# Editing a minibinder against an antibiotic biosynthesis monooxygenase

The target is an antibiotic biosynthesis monooxygenase from Chloroflexota.

Target sequence: MFVVCNRVSIHPDHAPQFEAMFMSRAHKVDQMPGFVSFQLLKPMKASDGYVVMVTWESKEHYHAWLKSESFHQGHSRTGSLPEGTMTSPQTIELYELLEHTRAEVS

Starting binder sequence: SEEEDEYLPISQKDFERLMRRMKRAYERDDIKGVEETFDRITRRLEAKLTPESEENMKRASDVYEELMKKLKEKEAKKKQ

A model of the two together, with the target as the first chain:
């Protein structure tokens, strides 16, 4: 599996609006072929950034999403946030998932 | 340096330079170089999304898919 982390620095005054917008957007990417999971991580330490983490069945599924209407529409909604919401450019990190152990579901 | 700029938004000039780098890696049959260059292009395009960067994302993706298809076909023929 393939993991994409988008690290985003968010101005504290705009964090609630950013969080609300991203939570509502997760459902569109979850309809894409090869989508596995979406996670929004809030930093516990102010110097850390938010992480938008999407897991894909493969790198090729991620590449197909980059060309999709879902990707384009999602990024258009990000443009509606207040000016200065993002305090630095986004950082995109790409990972191969080597191990994924889950708690057993009873 | 280029390494320090890996995560910065990409200029159109830098985008075209990286596109040429990817094509040169293809000319050397360097599959890993094509993949690594494409990953760099996409990360820098996603750092700041504009109508121009979205157009460039589609363009880079189409070129990458074409080059990788050709390289994989060429590798398969060598193993026959």
């Amino acid at each position: 599996m393939f993991v994409v982390c988008n690290r985003v620095s968010i101005h504290p005054d705009h964090a609630p609006q950013f969080e609300a917008m991203f939570m509502s957007r997760a459902h569109k990417v979850d309809q894409m072929p090869g989508f596995v999971s979406f996670q929004l991580l809030k930093p516990m330490k102010a110097s850390d950034g938010y992480v938008v983490m999407v897991t894909w069945e493969s790198k090729e599924h991620y590449h197909a999403w980059l060309k999709s209407e879902s990707f384009h529409q999602g990024h258009s909604r990000t443009g509606s946030l207040p000016e200065g919401t993002m305090t630095s450019p986004q950082t995109i990190e790409l990972y191969e998932l080597l191990e994924h152990t889950r708690a057993e579901v009873s | 340096s280029e390494e320090e700029d890996e995560y910065l938004p990409i200029s159109q000039k830098d985008f075209e330079r990286l596109m040429r780098r990817m094509k040169r890696a293809y000319e050397r049959d360097d599959i890993k170089g094509v993949e690594e260059t494409f990953d760099r292009i996409t990360r820098r395009l996603e750092a700041k999304l504009t109508p121009e960067s979205e157009e460039n994302m589609k363009r880079a993706s189409d070129v990458y898919e074409e080059l990788m298809k050709k390289l994989k076909e060429k590798e398969a023929k060598k193993k026959q």

Every structure and every effect on binding described here is predicted by computation, not measured.

## 1. Asp39→Arg and Glu46→Arg

The first design carries Asp39→Arg and Glu46→Arg, and is predicted to bind more weakly than the starting binder. Both edits reverse a negative charge on the binder's second helix. Neither sequence settles into a reliable position on the target, so contacts cannot explain the difference. The starting binder remains the working design.

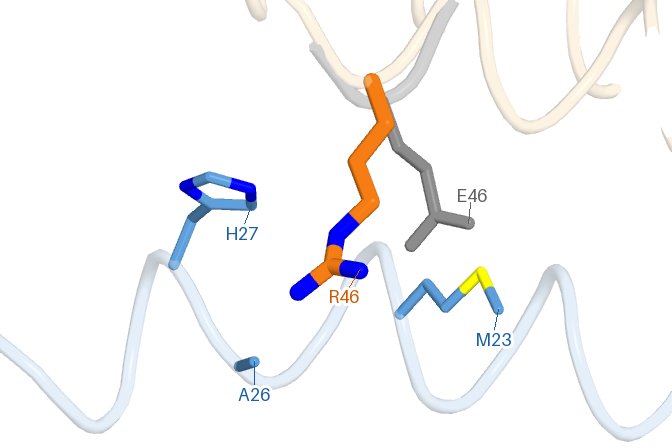
Glu46→Arg near target Met23, Ala26 and His27, with the old binder overlaid on the new pose; in the close-ups, old side chains are gray, new ones orange and target residues blue. Throughout, dashed lines are the polar contacts of just the one model drawn; a bond that most other predictions lack is treated as absent in the text.

## 2. Glu46→Leu

With Glu46→Leu alone, predicted affinity rises. The binder now takes up a defined position, with Leu46 resting against target Phe71 and Ile92 and making a backbone hydrogen bond to target Gln90. Burying a carboxylate among nonpolar groups costs it favorable interactions with water, so leucine probably suits this patch better than glutamate. This becomes the working design.

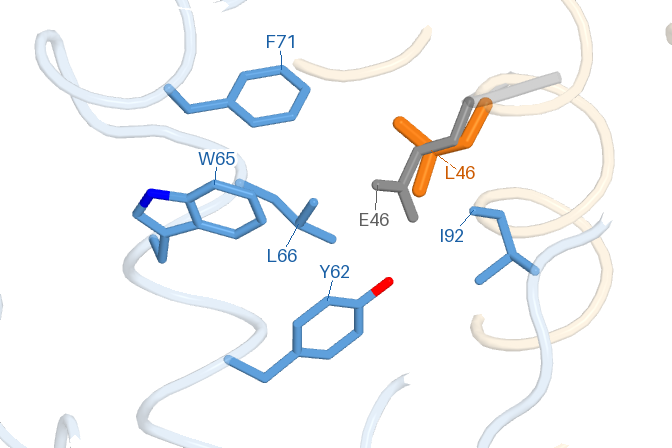
Glu46→Leu among target Tyr62, Trp65, Leu66, Phe71 and Ile92.

## 3. Phe38→Leu and Arg43→Phe

The pair Phe38→Leu and Arg43→Phe is strongly disfavored by the calculation. In the working design, these second-helix residues lie against target His63 and Ile92, respectively. After the edits, the binder has no dependable placement. Losing either the ring at 38 or the long, flexible chain at 43 could contribute, and neither edit is kept.

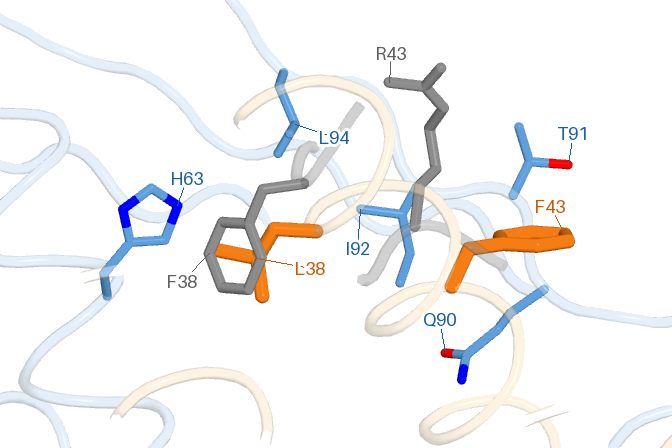
Arg43→Phe and Phe38→Leu with target His63, Gln90, Thr91, Ile92 and Leu94.

## 4. Tyr7→Lys, Pro9→Trp, Phe38→His and Arg43→Phe

Combining Tyr7→Lys, Pro9→Trp, Phe38→His and Arg43→Phe gives a design expected to be a much weaker binder. Tyr7 and Pro9, in the binder's opening loop, had touched target Thr91 and Pro89, while Phe38 and Arg43 had met target His63 and Ile92. The binder's position again becomes uncertain. With loop and helix disturbed together, no single edit can be blamed, and all are dropped.

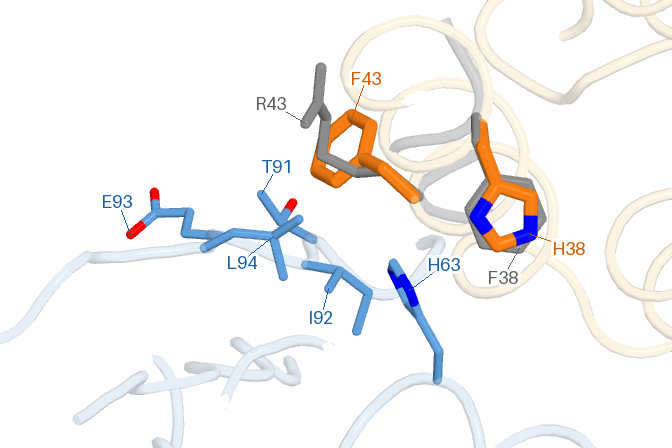
Arg43→Phe and Phe38→His, overlaid on the earlier pose, near target His63, Thr91, Ile92 and Leu94.

## 5. Leu46→Phe and Ala47→Arg

Leu46→Phe with Ala47→Arg leaves predicted affinity about the same. Phe46 keeps target Phe71 and Ile92 and reaches target Leu66, while Arg47 leans on target Pro89. However, both positions give up their backbone hydrogen bonds to target Gln90, and binder Tyr7 and Pro9 lose their contacts. Gains and losses may roughly cancel. The working design is unchanged.

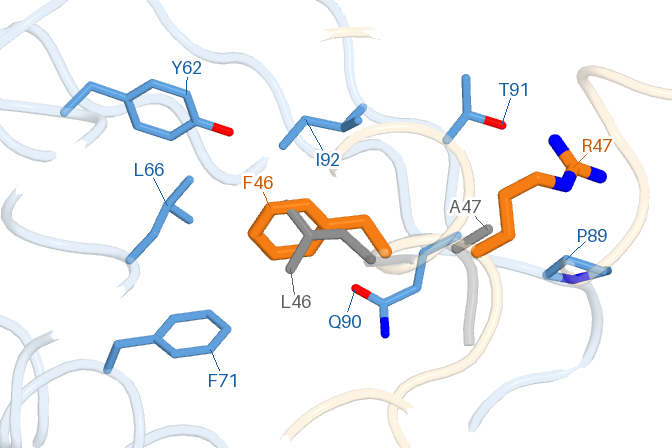
Leu46→Phe and Ala47→Arg with target Leu66, Phe71, Pro89, Gln90 and Ile92.

## 6. Phe38→Arg, Arg43→Met, Leu49→Tyr and Tyr64→Trp

Predicted affinity falls sharply with Phe38→Arg, Arg43→Met, Leu49→Tyr and Tyr64→Trp. Previously, Phe38 and third-helix Tyr64 both lay against target His63, Arg43 against target Ile92, and loop residue Leu49 against target His75. No convincing arrangement replaces this one. Changing both partners of His63 may be costly, but the edits cannot be separated, and none is retained.

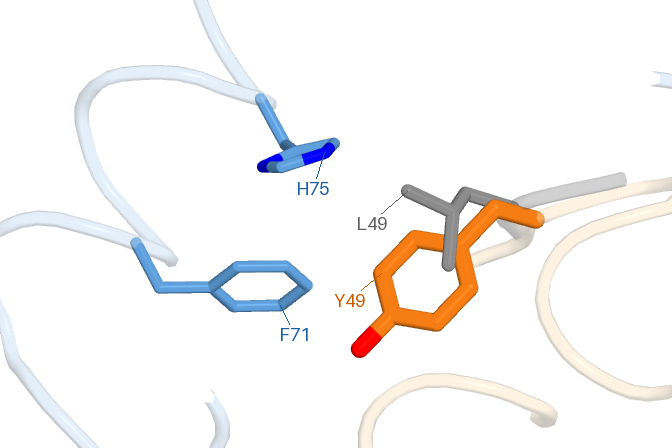
Leu49→Tyr, overlaid on the earlier pose, beside target Phe71 and His75.

## 7. Phe38→Leu

On its own, Phe38→Leu is predicted to bind more weakly. The ring that met target His63 is gone, and the binder's placement becomes unreliable, suggesting that the interface at this stage depends on that contact. The drop is smaller than in design 3, so Arg43→Phe probably added to the loss there. Phe38 stays in the working design.

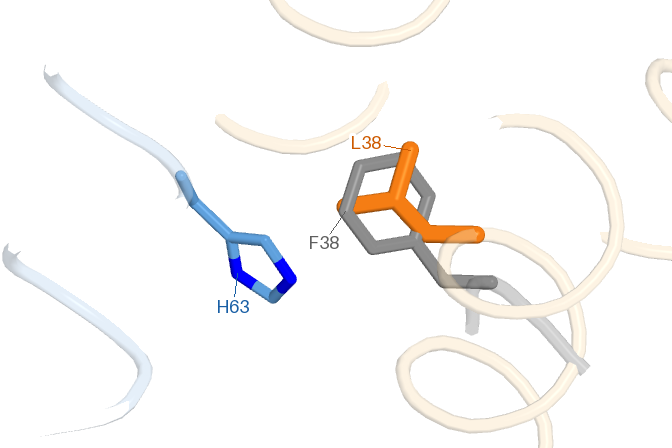
Phe38→Leu beside target His63.

## 8. Tyr7→Trp and Ala47→Thr

Tyr7→Trp together with Ala47→Thr is computed to be roughly neutral. The larger ring at 7 trades target Thr91 for the loop residues Thr87, Ser88 and Pro89, while binder Pro9 loses its contact with Pro89. Thr47 only grazes target Pro89 and Gln90, without alanine's backbone hydrogen bond. Contacts seem to be redistributed with no net benefit, and the edits are set aside.

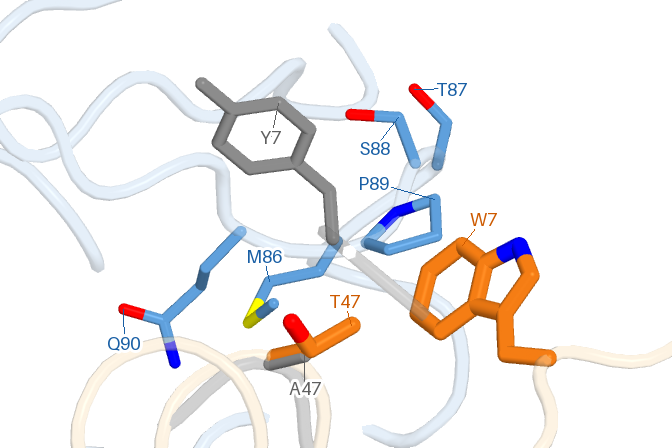
Tyr7→Trp and Ala47→Thr along target Met86 to Gln90, with the old binder overlaid on the new pose.

## 9. Ser61→Phe

The calculation favors Ser61→Phe. On the binder's third helix, serine touched only target Lys67, whereas phenylalanine spreads across target His63, Leu66 and Lys67. A broad ring can cover a histidine, a leucine and the hydrocarbon stem of a lysine at once.

This packing apparently outweighs losses elsewhere: the hydrogen bond from binder Asp39 to target His63, the contact of binder Thr42 with target Leu66, and the salt bridge from binder Asp62 to target Lys67. Phe61 joins the working design.

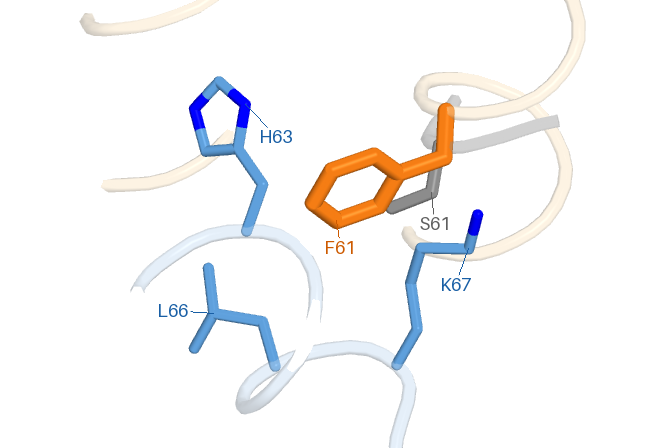
Ser61→Phe against target His63, Leu66 and Lys67.

## 10. Leu8→Ile and Leu49→Tyr

A design with Leu8→Ile and Leu49→Tyr is expected to be a stronger binder. Loop position 8 has no lasting target contact before or after. At 49, leucine reached target His75, and tyrosine adds target Phe71. Aromatic packing is a plausible source of the gain, although the edit is not isolated and did not rescue design 6. Both edits are carried forward.

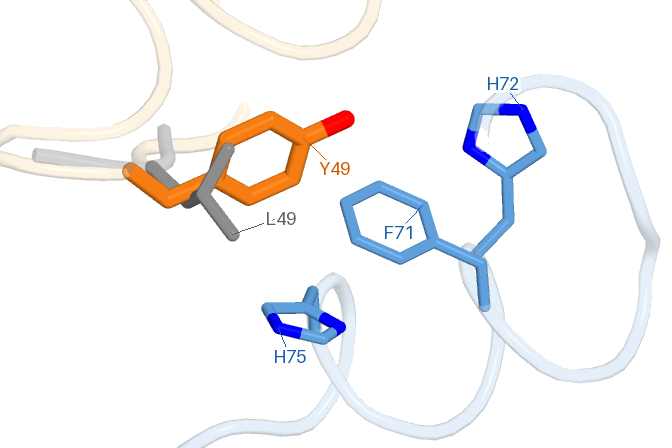
Leu49→Tyr near target Phe71, His72 and His75.

## 11. Glu6→Asp, Leu46→Met, Tyr49→Leu and Phe61→Ile

Together, Glu6→Asp, Leu46→Met, Tyr49→Leu and Phe61→Ile are computed to be highly unfavorable. Position 6 stays off the interface, but the others each lose a target partner: Leu66 at 46, Phe71 at 49 and His63 at 61. Binder Arg43 also lets go of target Ile92 and Leu94, and binder Glu54 stops packing against target His72.

Leu49 gains a backbone hydrogen bond to target His75, and binder Asp62 regains its salt bridge, but these apparently cannot offset the thinner packing. The edits are discarded.

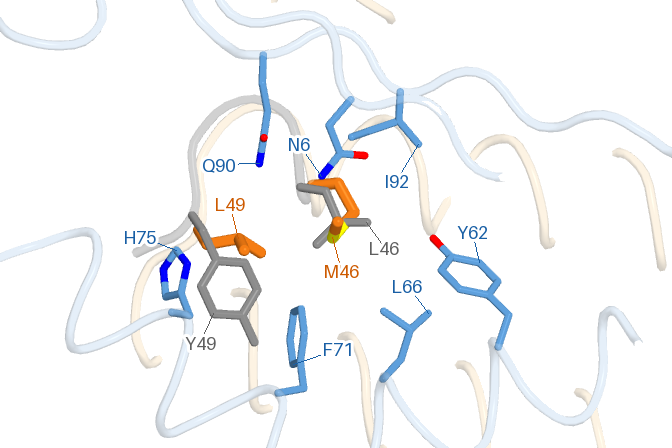
Leu46→Met and Tyr49→Leu with target Leu66, Phe71, His75, Gln90 and Ile92.

## 12. Thr42→Met and Glu54→Lys

Thr42→Met and Glu54→Lys yield a design predicted to bind more tightly. Met42, on the second helix, just reaches target Leu66, where threonine had no steady contact. On the third helix, Lys54 still lies against target His72 but exchanges glutamate's hydrogen bond to it for a salt bridge with target Glu69.

Binder Tyr49 now packs against and hydrogen-bonds to His72, and binder Met57 meets Leu66, although binder Arg43 loses its hold on target Ile92 and Leu94. Better charge pairing and added packing may both contribute. Both edits enter the working design.

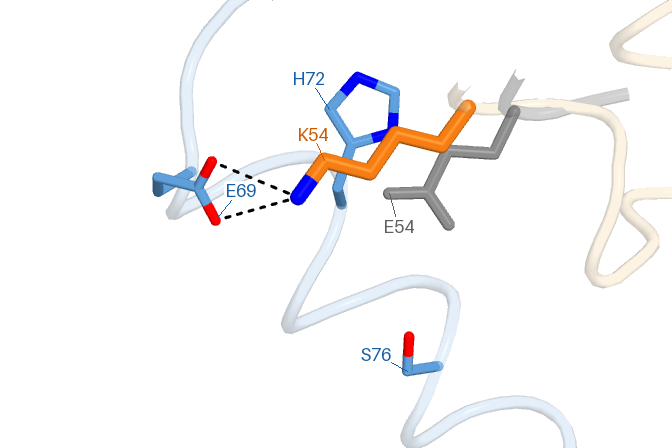
Glu54→Lys near target Glu69, His72 and Ser76.

## 13. Tyr7→His, Phe38→Leu, Glu65→Asp and Leu67→Met

The set Tyr7→His, Phe38→Leu, Glu65→Asp and Leu67→Met is favored by the calculation. His7 loses tyrosine's contact with target Thr91, and Leu38 only brushes target His63. On the third helix, Asp65 preserves the salt bridge to target Lys67, while binder position 67 remains off the interface. Elsewhere, binder Ile8 and Met42 settle against target Pro89 and Leu66, and binder Leu46 leaves target Ile92.

These shifts do not clearly explain the gain. Phe38→Leu was unfavorable in design 7 and may be tolerated now because Phe61 also covers His63. The whole set is kept.

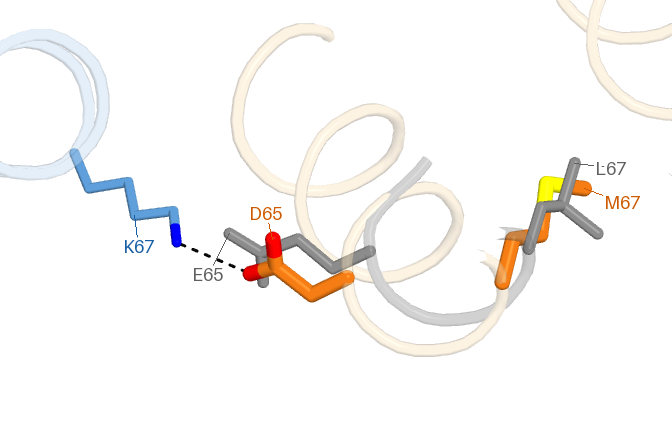
Glu65→Asp and Leu67→Met on the binder, shown with target Lys67.

## 14. Met57→Glu

Predicted affinity falls with Met57→Glu. From the third helix, methionine lies across target Leu66, Phe71 and His72, whereas glutamate offers only a hydrogen bond to His72. The Met42 contact with Leu66 and the Lys54 salt bridge to target Glu69 also disappear, though binder Leu46 regains target Ile92. A charged group seems a poor substitute on this largely nonpolar surface, and Met57 stays.

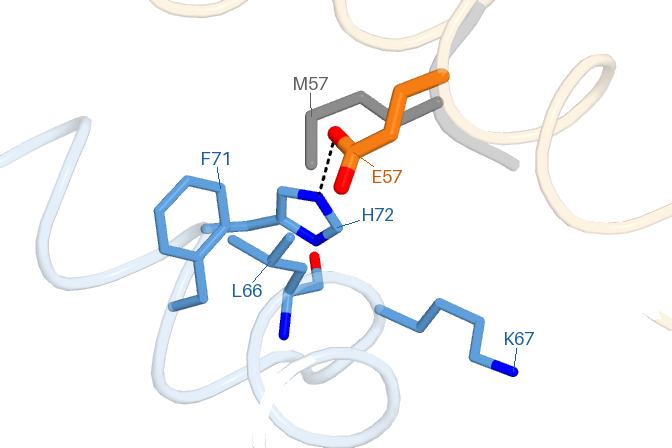
Met57→Glu with target Leu66, Lys67, Phe71 and His72.

## 15. Leu38→Lys

Leu38→Lys is predicted to bind much more weakly. Where leucine lightly touched target His63, lysine hydrogen-bonds to it, but also brings a positive charge close to target Lys59. Binder Glu35 gains a salt bridge to Lys59, while binder Met42 loses target Leu66. Repulsion between the lysines is a likely cost, so even a position with little contact can be sensitive to charge. The working design keeps Leu38.

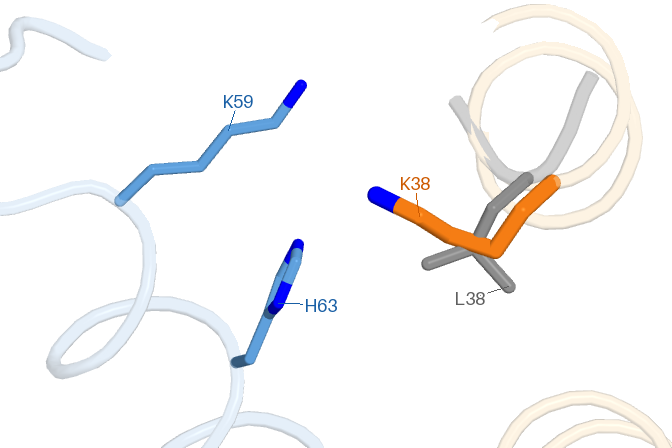
Leu38→Lys near target Lys59 and His63.

## 16. Arg43→Lys and Phe61→His

The calculation strongly disfavors Arg43→Lys with Phe61→His. Lys43 rests on target Ile92 and Leu94, where arginine only skimmed Ile92. His61 keeps target Leu66 and Lys67 but replaces packing against target His63 with a hydrogen bond. Binder Tyr64 and Ile8 lose target His63 and Pro89, respectively, while binder Leu38 and Leu46 gain packing.

The smaller, more polar ring may cover this surface less well, though the edit at 43 could share responsibility. Neither is adopted.

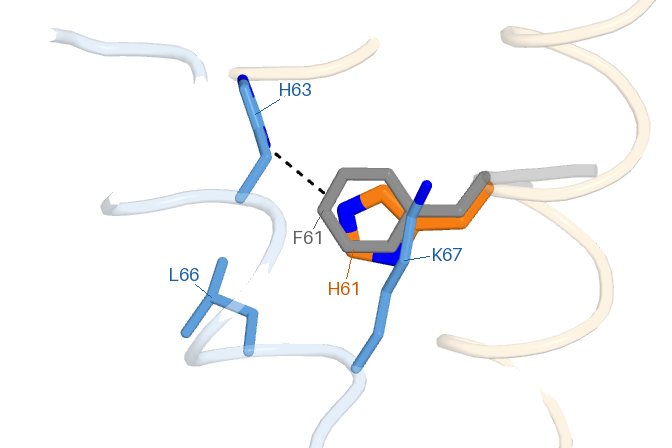
Phe61→His against target His63, Leu66 and Lys67.

## 17. Glu35→Arg and Met57→Lys

With Glu35→Arg and Met57→Lys, the design is expected to be a far weaker binder. Position 35, on the second helix, remains at the fringe of target Lys59, now with a like charge. Lys57 replaces methionine's broad packing with a hydrogen bond to the backbone of target Leu66. Binder Tyr49 loses target His72, and the Lys54 salt bridge breaks, although Leu46 and Tyr49 pick up other nonpolar contacts.

Taken with design 14, this suggests that neither charge suits position 57, though Arg35 may add to the penalty. Both edits are dropped.

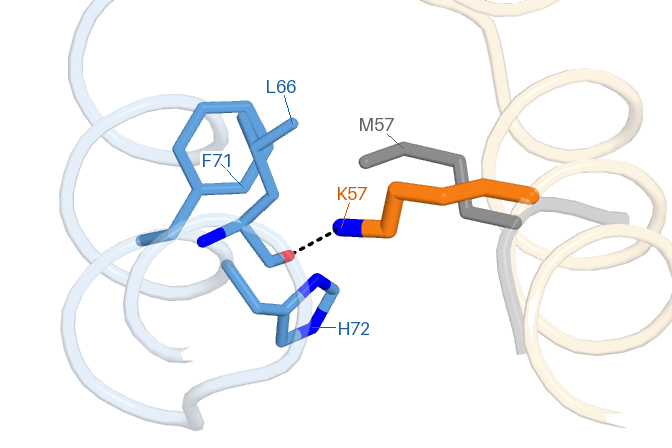
Met57→Lys with target Leu66, Phe71 and His72.

## 18. Asp39→Ala

Asp39→Ala causes a large fall in predicted affinity. Aspartate forms a salt bridge with target Lys59 and lies against target Leu94, while alanine cannot pair with the lysine and scarcely reaches the leucine. Binder Ile8 also loses target Pro89. Binder Glu35 takes over the pairing with Lys59 but apparently cannot compensate, suggesting that the acid's exact location matters. Asp39 is retained.

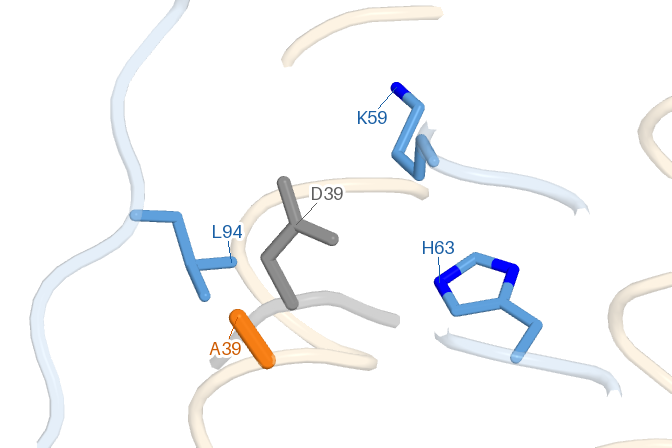
Asp39→Ala near target Lys59, His63 and Leu94.

## 19. Leu46→Phe

Leu46→Phe, this time alone, is computed to be unfavorable. The ring keeps target Phe71 and adds target Trp65, Leu66, His75 and Ile92, and binder His7 and Tyr49 also gain contacts. Yet positions 46 and 47 lose their backbone hydrogen bonds to target Gln90, and binder Ile8 leaves target Pro89.

The same hydrogen bonds vanished in design 5, where the net effect was neutral. The bulkier ring may hold the binder away from this target loop, offsetting or outweighing the extra packing. Leu46 stays.

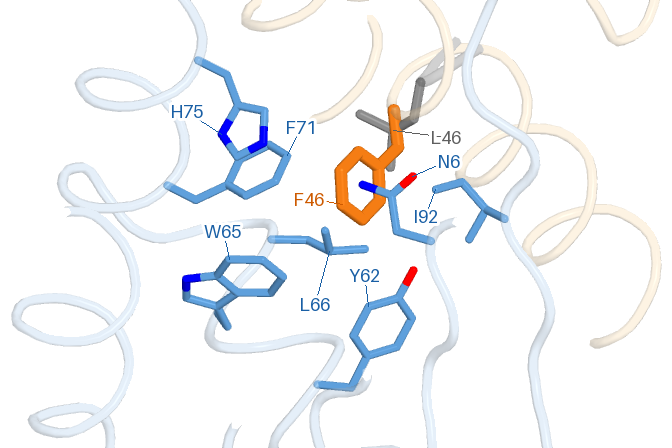
Leu46→Phe among target Trp65, Leu66, Phe71, His75 and Ile92.

## The resulting binder

Design 13 is the best overall, with a confidently modelled interface and much tighter predicted binding than the start. It carries Tyr7→His, Leu8→Ile, Phe38→Leu, Thr42→Met, Glu46→Leu, Leu49→Tyr, Glu54→Lys, Ser61→Phe, Glu65→Asp and Leu67→Met.

Final binder sequence: SEEEDEHIPISQKDFERLMRRMKRAYERDDIKGVEETLDRIMRRLLAKYTPESKENMKRAFDVYDEMMKKLKEKEAKKKQ

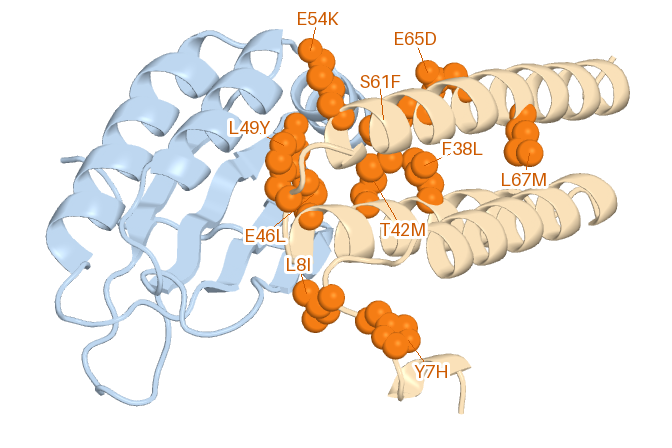
The final complex, with the target pale blue, the binder pale orange and side chains that differ from the start as orange spheres.

## What the target asks of a binder

The predictions favor nonpolar cover over the target's helical surface from His63 to His75. Single edits support leucine at binder position 46, against target Phe71; methionine at 57, across target Leu66, Phe71 and His72; and phenylalanine at 61, over target His63, Leu66 and Lys67. Binder Met42, Tyr49 and Tyr64 extend this cover, and Ile8 meets target Pro89, though none of these is tested alone.

Around that core, the predictions favor complementary charges, most clearly binder Asp39 opposite target Lys59. Binder Lys54 with target Glu69, and binder Asp65 with target Lys67, fit the same pattern on less direct evidence.

They disfavor charge at binder position 57, a positive side chain at 38 and removal of the acid at 39. They also caution against extra bulk at 46, which comes at the expense of the backbone hydrogen bonds from positions 46 and 47 to target Gln90.